Q: The target is the acid stress chaperone HdeB from Hyphomicrobiales.

Target sequence: MTRRFTAVTTLLAPTLVAAALGFASPATAEKIDLSTTTCKQFLTSSKDDITITLAWLDAYYKDEDAPPVIDSDKLAANAVKLAEYCAANPTIGLITAADKLFD

Starting minibinder sequence: SSAEDVEFAERTVQFYEDLREMIEAMMAEKAAEGGSDEEMEKLEQLMEEHMEAFPRVLPLLDDMLNQ

A model of the two together, with the target as the first chain:
């Protein structure tokens, strides 16, 4: 009589470990000073740091009466613009680039 | 070119690939939830803008690597 339980247990264990490791990856450093971030540093940062930075820039350049909405479509559109400008100008400060594109 | 330039070029290409995948996922989600034709048209325009930007970026990276 063959036992069929072993395969199920094996599949669950690897999934749980991977999920736990992904959870332990906090999206922010202790402090990020965007005033000293270059375009090169932005483009080469982690996906989590890129996403947090885009969300912060979107909030920073909003009108003060704008509703508190995070719109992923707008973040993606801003990413398209910022990535092209930063690839052409890797040594320029990120805030300088954002001022030109979003101000 | 330096190893730093090669990494920058590779990470920039990866950024564009990841961005394309994200826009594709947003289009699929919008279609599944029954987004308006206007909302879908805006996402299609964003994908087109992204697809046009990437070819403009590639020569810049190539110039950096071959300088």
């Amino acid at each position: 009589m063959t036992r069929r339980f072993t395969a199920v247990t094996t599949l669950l264990a690897p999934t749980l470990v991977a999920a736990a490791l992904g959870f332990a990856s906090p999206a922010t450093a202790e402090k990020i000073d965007l005033s000293t971030t270059t375009c090169k540093q932005f483009l080469t940062s982690s996906k989590d740091d890129i996403t947090i930075t885009l969300a912060w820039l979107d909030a920073y350049y909003k009108d003060e009466d704008a509703p508190p909405v995070i719109d992923s479509d707008k973040l993606a559109a801003n990413a398209v613009k910022l990535a092209e400008y930063c690839a052409a100008n890797p040594t320029i400060g990120l805030i300088t680039a954002a001022d030109k594109l979003f101000d | 070119s330096s190893a730093e330039d090669v990494e920058f070029a590779e990470r920039t290409v990866q950024f564009y690939e990841d961005l394309r995948e994200m826009i594709e996922a947003m289009m699929a989600e919008k279609a599944a939830e029954g987004g308006s034709d206007e909302e879908m048209e805006k996402l299609e325009q964003l994908m087109e803008e992204h697809m046009e930007a990437f070819p403009r970026v590639l020569p810049l990276l190539d110039d950096m690597l071959n300088q």

A: All structures and binding outcomes here come from computed predictions, not from measurements.

Q: The first round is P55A. What does the binder's proline touch, and how does the edit fare?

A: P55 lies in helix 2 and has no consistent contact with the target. With alanine there, the design is predicted to bind far more tightly and becomes the template, the best design so far and the base for further edits. A55 makes no lasting contact either, but binder H50 now meets target V80 and binder A53 meets target E84, while binder M26 leaves target S72. Proline lacks the backbone hydrogen that helices use for bonding, so removing it probably lets helix 2 settle better against the target.

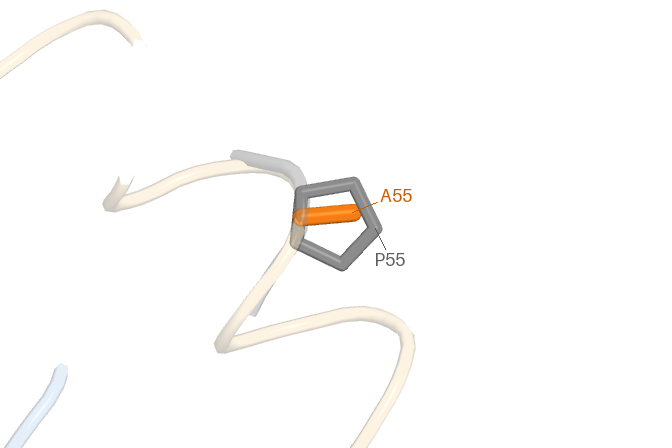
P55A, with the old side chain gray and the new one orange; target residues, blue in close-ups, are too distant to be drawn here. Dashes in these pictures mark polar contacts in a single prediction; the discussion ignores those that don't recur across predictions.

Q: What about L46F, also in helix 2?

A: L46 rests against target A76 and A77. The edit brings a large predicted loss, so the template keeps leucine. F46 retains both alanines and reaches target V80, but binder H50 loses V80 and binder M26 loses A76. The ring may be too bulky for this close approach to the target helix, displacing its neighbours.

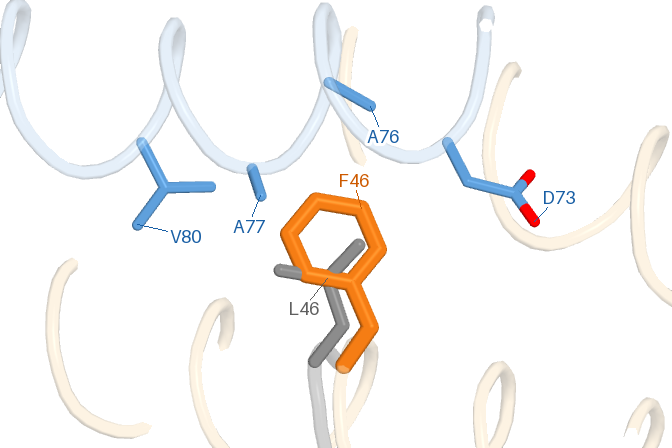
L46F beside target D73, A76, A77 and V80.

Q: How does F15W do in helix 1?

A: F15 sits among target F42, L43, I50 and A83, a hydrophobic patch. The modelled interface deteriorates sharply, and the edit is dropped. W15 touches target A79 in place of F42, and binder L19 loses target A76. The patch likely fits a phenyl ring better than the larger indole.

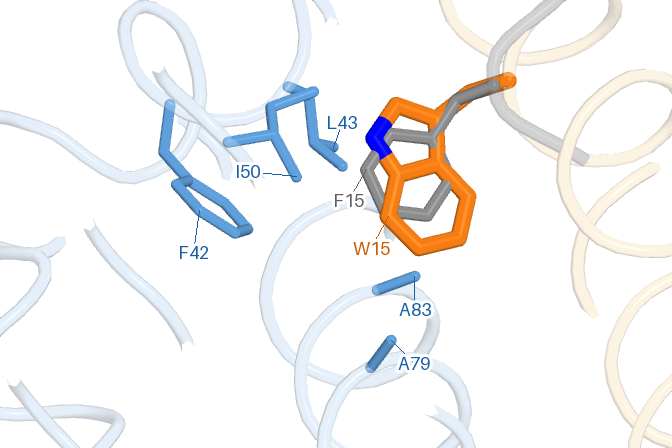
F15W with target F42, L43, I50, A79 and A83.

Q: And M22D?

A: M22, in helix 1, only grazes target A76. This variant is predicted to bind more tightly and becomes the template. D22 forms a salt bridge with target K47, and binder R56 gains close contact with target E84. Trading a marginal hydrophobic contact for a charge pair plausibly accounts for the gain.

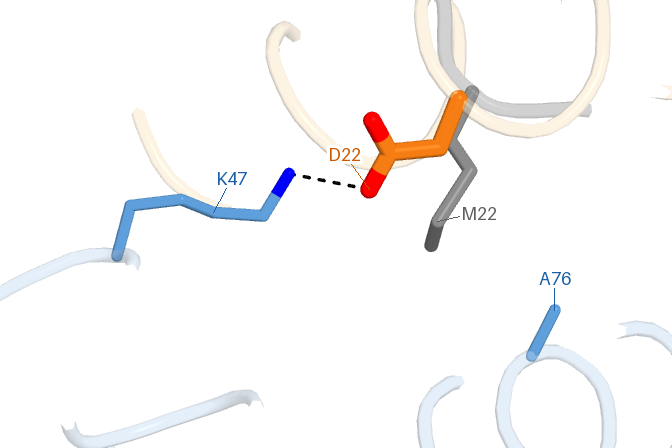
M22D with target K47 and A76.

Q: What happens with L60M?

A: L60, toward the end of helix 2, leans on target A88. Predicted binding is about the same, so the template stands. Methionine touches the same alanine, which suggests that either nonpolar side chain serves here.

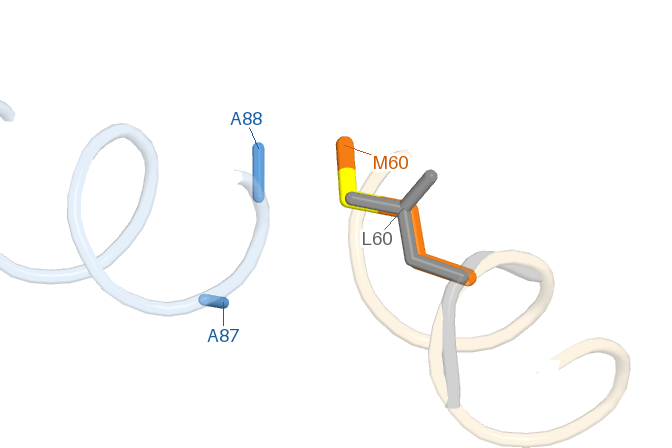
L60M near target A87 and A88, with the old binder overlaid on the new pose.

Q: Suppose that leucine against target A88 becomes an acid, L60E?

A: There is no clear predicted change, and leucine stays. E60 has no persistent partner. Binder F8 also loses target T44, binder R11 loses its hydrogen bond to the backbone of target S45, and binder R56 lies less snugly against target E84. These contacts, like the one with A88, appear to contribute little.

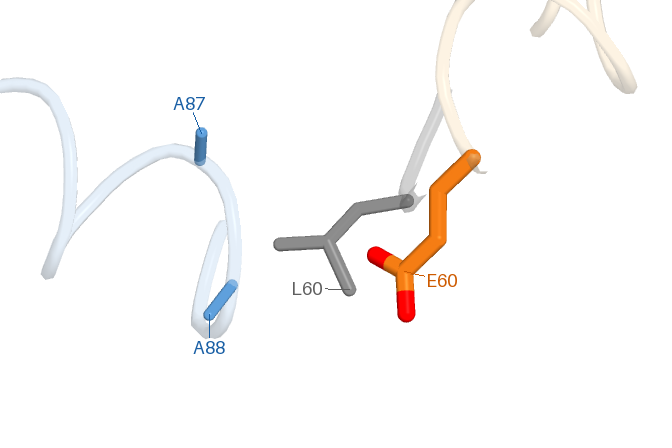
L60E near target A87 and A88.

Q: The next round pairs two edits, D22L/H50F. What comes of it?

A: D22 holds the salt bridge to target K47, while H50 in helix 2 just brushes target V80. The modelled interface is about as good as before, and neither edit is kept. L22 has no stable contact, F50 lies against V80, and binder F8 loses target T44. Better hydrophobic contact at position 50 might offset the missing salt bridge, but the pair does not separate the two effects.

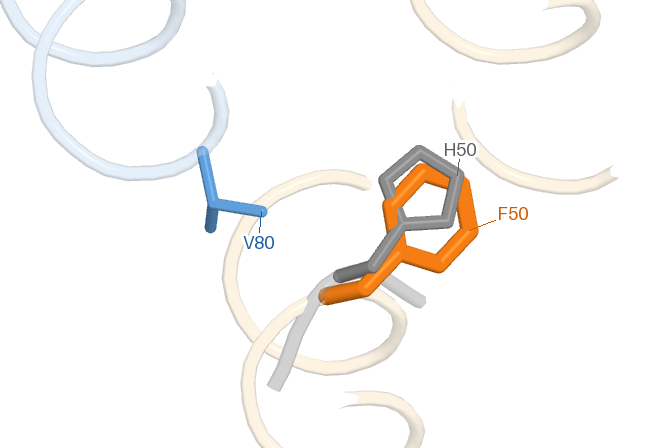
The H50F edit beside target V80.

Q: What does D18Y/M26K do?

A: Both are in helix 1, where D18 lightly touches target K47 and M26 rests on target D73 and A76. The result is a predicted loss, leaving the template as it is. Y18 lies along K47, while K26 keeps methionine's partners and adds hydrogen bonding to target S72, backbone included. Binder L46 also reaches target V80. However, binder D22 loses its salt bridge to K47, binder L19 leaves A76, and binder R56 loosens against target E84. Tyrosine may disturb the charge pair, though either edit could be responsible.

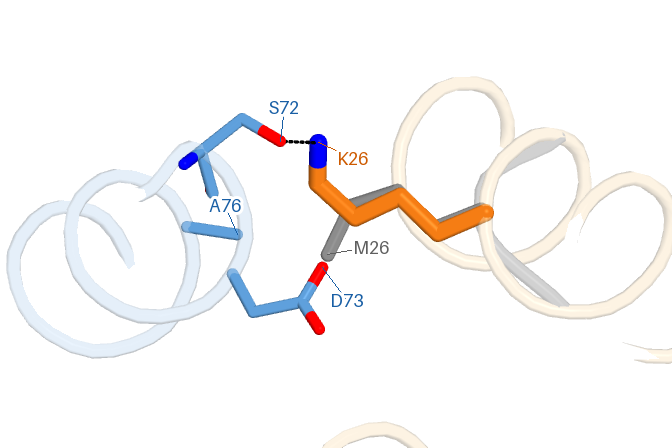
The M26K edit with target S72, D73 and A76, the old binder overlaid on the new pose.

Q: And S36D, in the loop between the binder's helices?

A: S36 has no regular partner on the target. Predicted binding holds level, and the edit is not carried forward. D36 stays clear of the target too, although binder M26 picks up target S72. The added charge is probably too remote to matter.

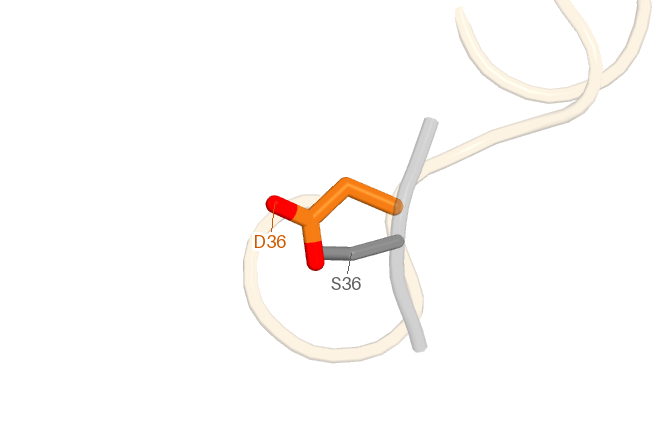
S36D, with no target residue near enough to be drawn.

Q: How about P59E/L60K in helix 2?

A: P59 makes no lasting target contact, and L60 touches target A88. The pair gives neither a predicted gain nor a loss, so the template is unchanged. E59 finds no partner and K60 still reaches A88. Binder R11 loses its bond to the backbone of target S45, and binder R56 eases off target E84. Removing a proline evidently need not help, perhaps because this one lies nearer the helix end than P55.

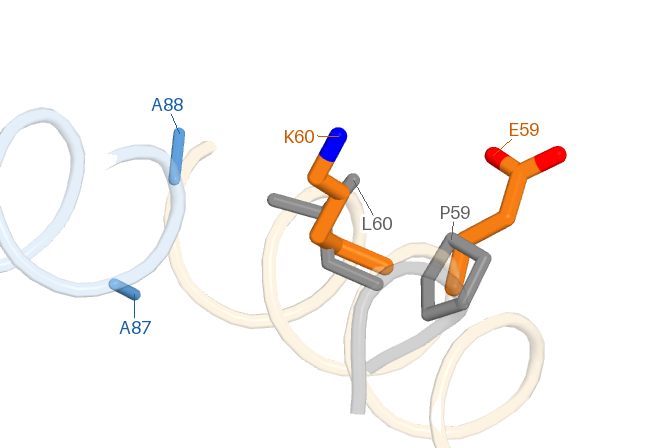
P59E/L60K with target A87 and A88.

Q: What is the effect of L19A?

A: L19, in helix 1, nestles among target A76, A79 and V80. The alanine variant is predicted to bind more weakly and is set aside. A19 reaches none of them. Nearby, binder F15 shifts from target F42 to A79, while binder E4 and M26 gain contact with target K40 and S72, respectively. The short side chain likely leaves a hydrophobic gap that these adjustments cannot fill.

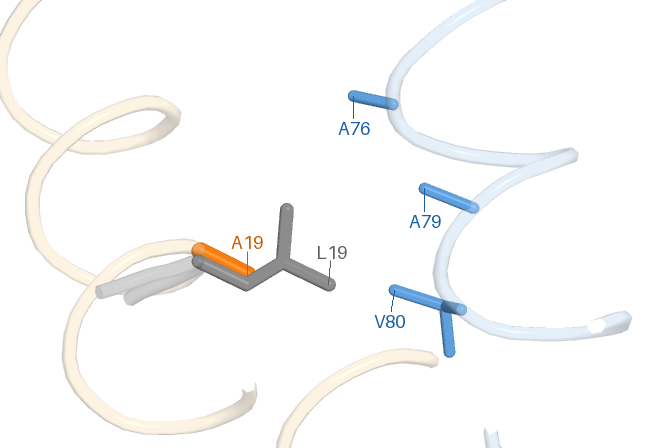
L19A facing target A76, A79 and V80.

Q: What if the leucine beside target A88 becomes its isomer, L60I?

A: The prediction is essentially unmoved, and the template retains L60. Isoleucine keeps the A88 contact. Given the similar results with methionine, glutamate and the lysine-containing pair, this looks like a permissive position at the edge of the interface.

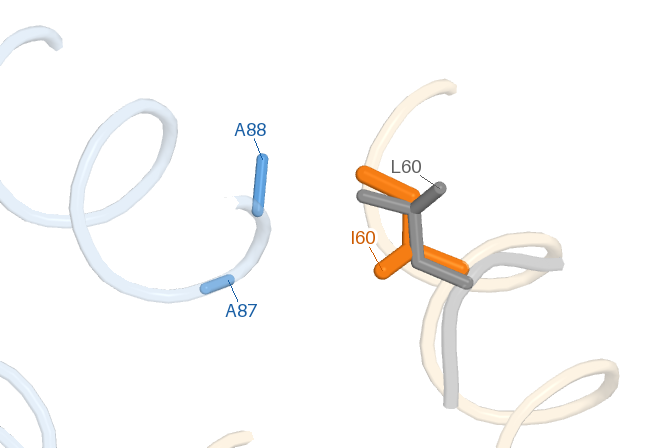
L60I next to target A87 and A88.

Q: How does R56Y turn out?

A: R56, in helix 2, lies against target E84 and forms a salt bridge with it. With tyrosine the modelled interface deteriorates, so arginine stays. Y56 still touches E84 but cannot pair with its charge. Binder E4 gains contact with target K40, and binder M26 with target S72, without making up the difference. The positive charge therefore seems to be what counts at position 56.

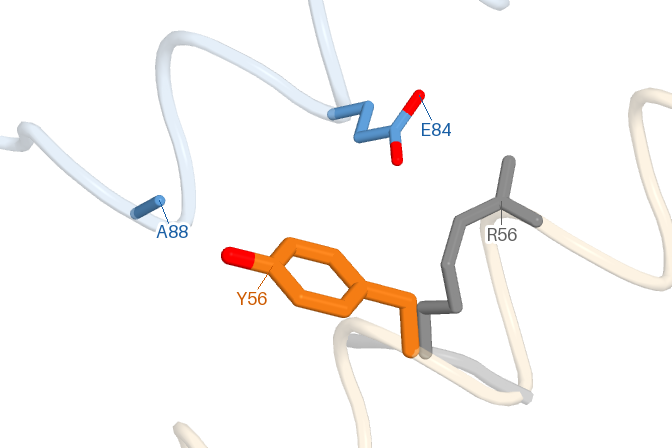
R56Y with target E84 and A88.

Q: And the combination D18S/L46I?

A: D18 has glancing contact with target K47, and L46 sits against target A76 and A77. Predicted binding is comparable to the template's, and the pair is not adopted. S18 hydrogen-bonds to K47, and I46 keeps both alanines while adding target D73. Binder L43 also meets D73, and binder M26 meets target S72. Both replacements appear to preserve the local fit, with the extra contacts bringing no evident benefit.

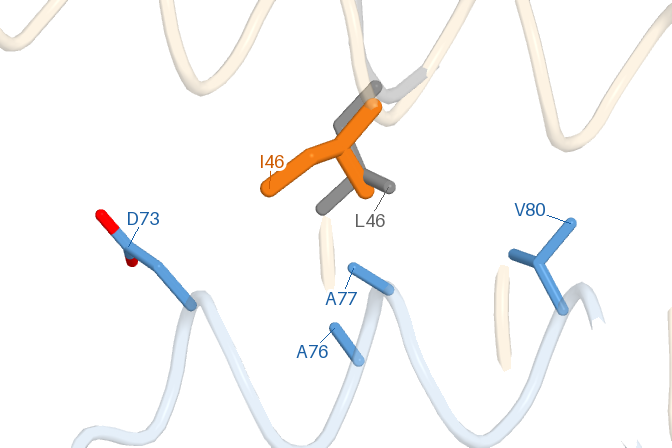
The L46I edit with target D73, A76, A77 and V80.

Q: What about R11Q in helix 1?

A: R11 touches target T44 and hydrogen-bonds to the target backbone at T44 and S45. The modelled interface is no better or worse overall, so R11 remains. Q11 stays against T44 but loses the backbone bonds. They may be worth little because water can satisfy the same groups.

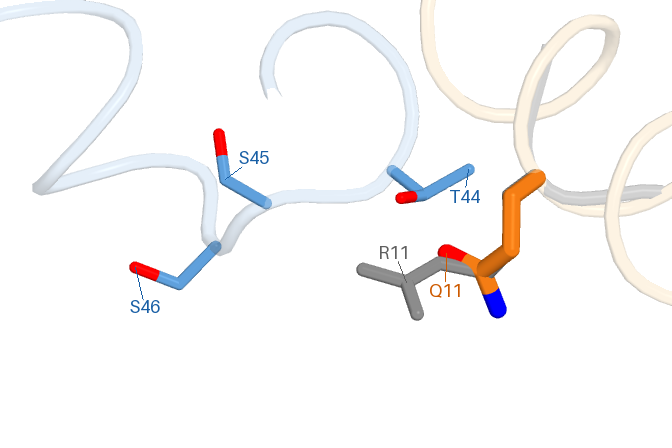
R11Q beside target T44, S45 and S46.

Q: How does L46F fare on the present template, which carries D22?

A: Leucine still contacts target A76 and A77. The variant is predicted to bind far more weakly and is discarded. As before, F46 adds target V80. This time binder L19 loses target A76 and A79, and binder F15 moves from target F42 to A79. On both templates helix 1 loses contacts, which supports the idea that the ring crowds the surface the two helices share.

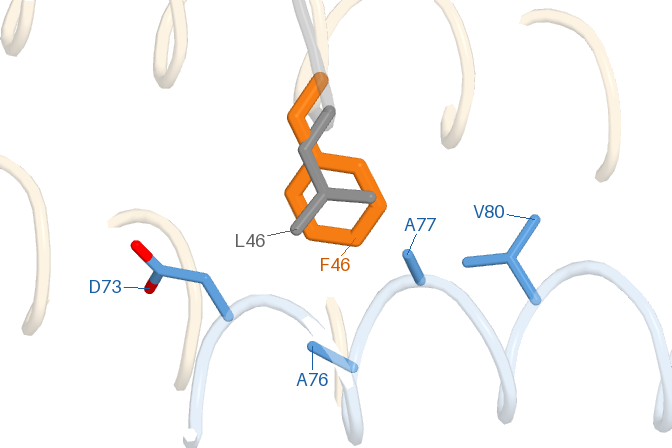
L46F among target D73, A76, A77 and V80.

Q: What does E29K/A53S give?

A: E29, in helix 1, has no consistent target contact, and A53, in helix 2, touches target E84. Together the edits give a predicted gain and enter the template. S53 hydrogen-bonds to E84, while K29 has no regular partner. Binder F15 adds target A79, and binder F8 loses target T44. A small hydrogen-bond donor beside the carboxylate is a plausible explanation, but neither edit is tested alone, and K29 could help indirectly.

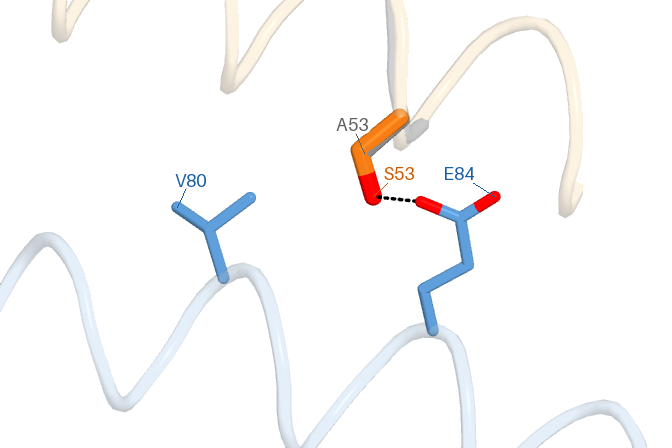
The A53S edit with target V80 and E84.

Q: Which design is best overall?

A: It is the one carrying M22D/E29K/A53S/P55A, which is predicted to bind far more tightly than the start and has a confidently modelled interface.

Its sequence: SSAEDVEFAERTVQFYEDLREDIEAMMAKKAAEGGSDEEMEKLEQLMEEHMESFARVLPLLDDMLNQ

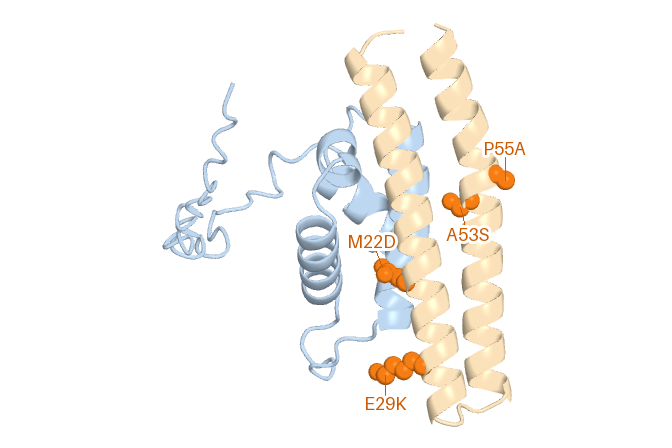
The whole final complex, with the target pale blue, the binder pale orange and the side chains that differ from the start as orange spheres.

Q: What does this target want from a binder?

A: The predictions favor a hydrophobic centre with closely matched side chains. That means binder F15 in the patch around target F42, L43, I50 and A83, binder L19 against target A76, A79 and V80, and a leucine-sized residue at binder position 46 against target A76 and A77.

Around that centre, they favor partners for the target's charges. Binder R56 pairs with target E84, and binder D22 with target K47, although leucine at 22 is tolerated alongside F50. Binder S53 also bonds to E84, with its predicted benefit seen only together with K29. Binder positions 11, 36 and 60 accept the replacements tried.

The models argue against proline at binder position 55, tryptophan at 15, phenylalanine at 46, shrinking L19 to alanine and trading the charge of R56 for tyrosine. A larger side chain can reach more of the target yet still give a predicted loss, apparently by spoiling its neighbours' fit.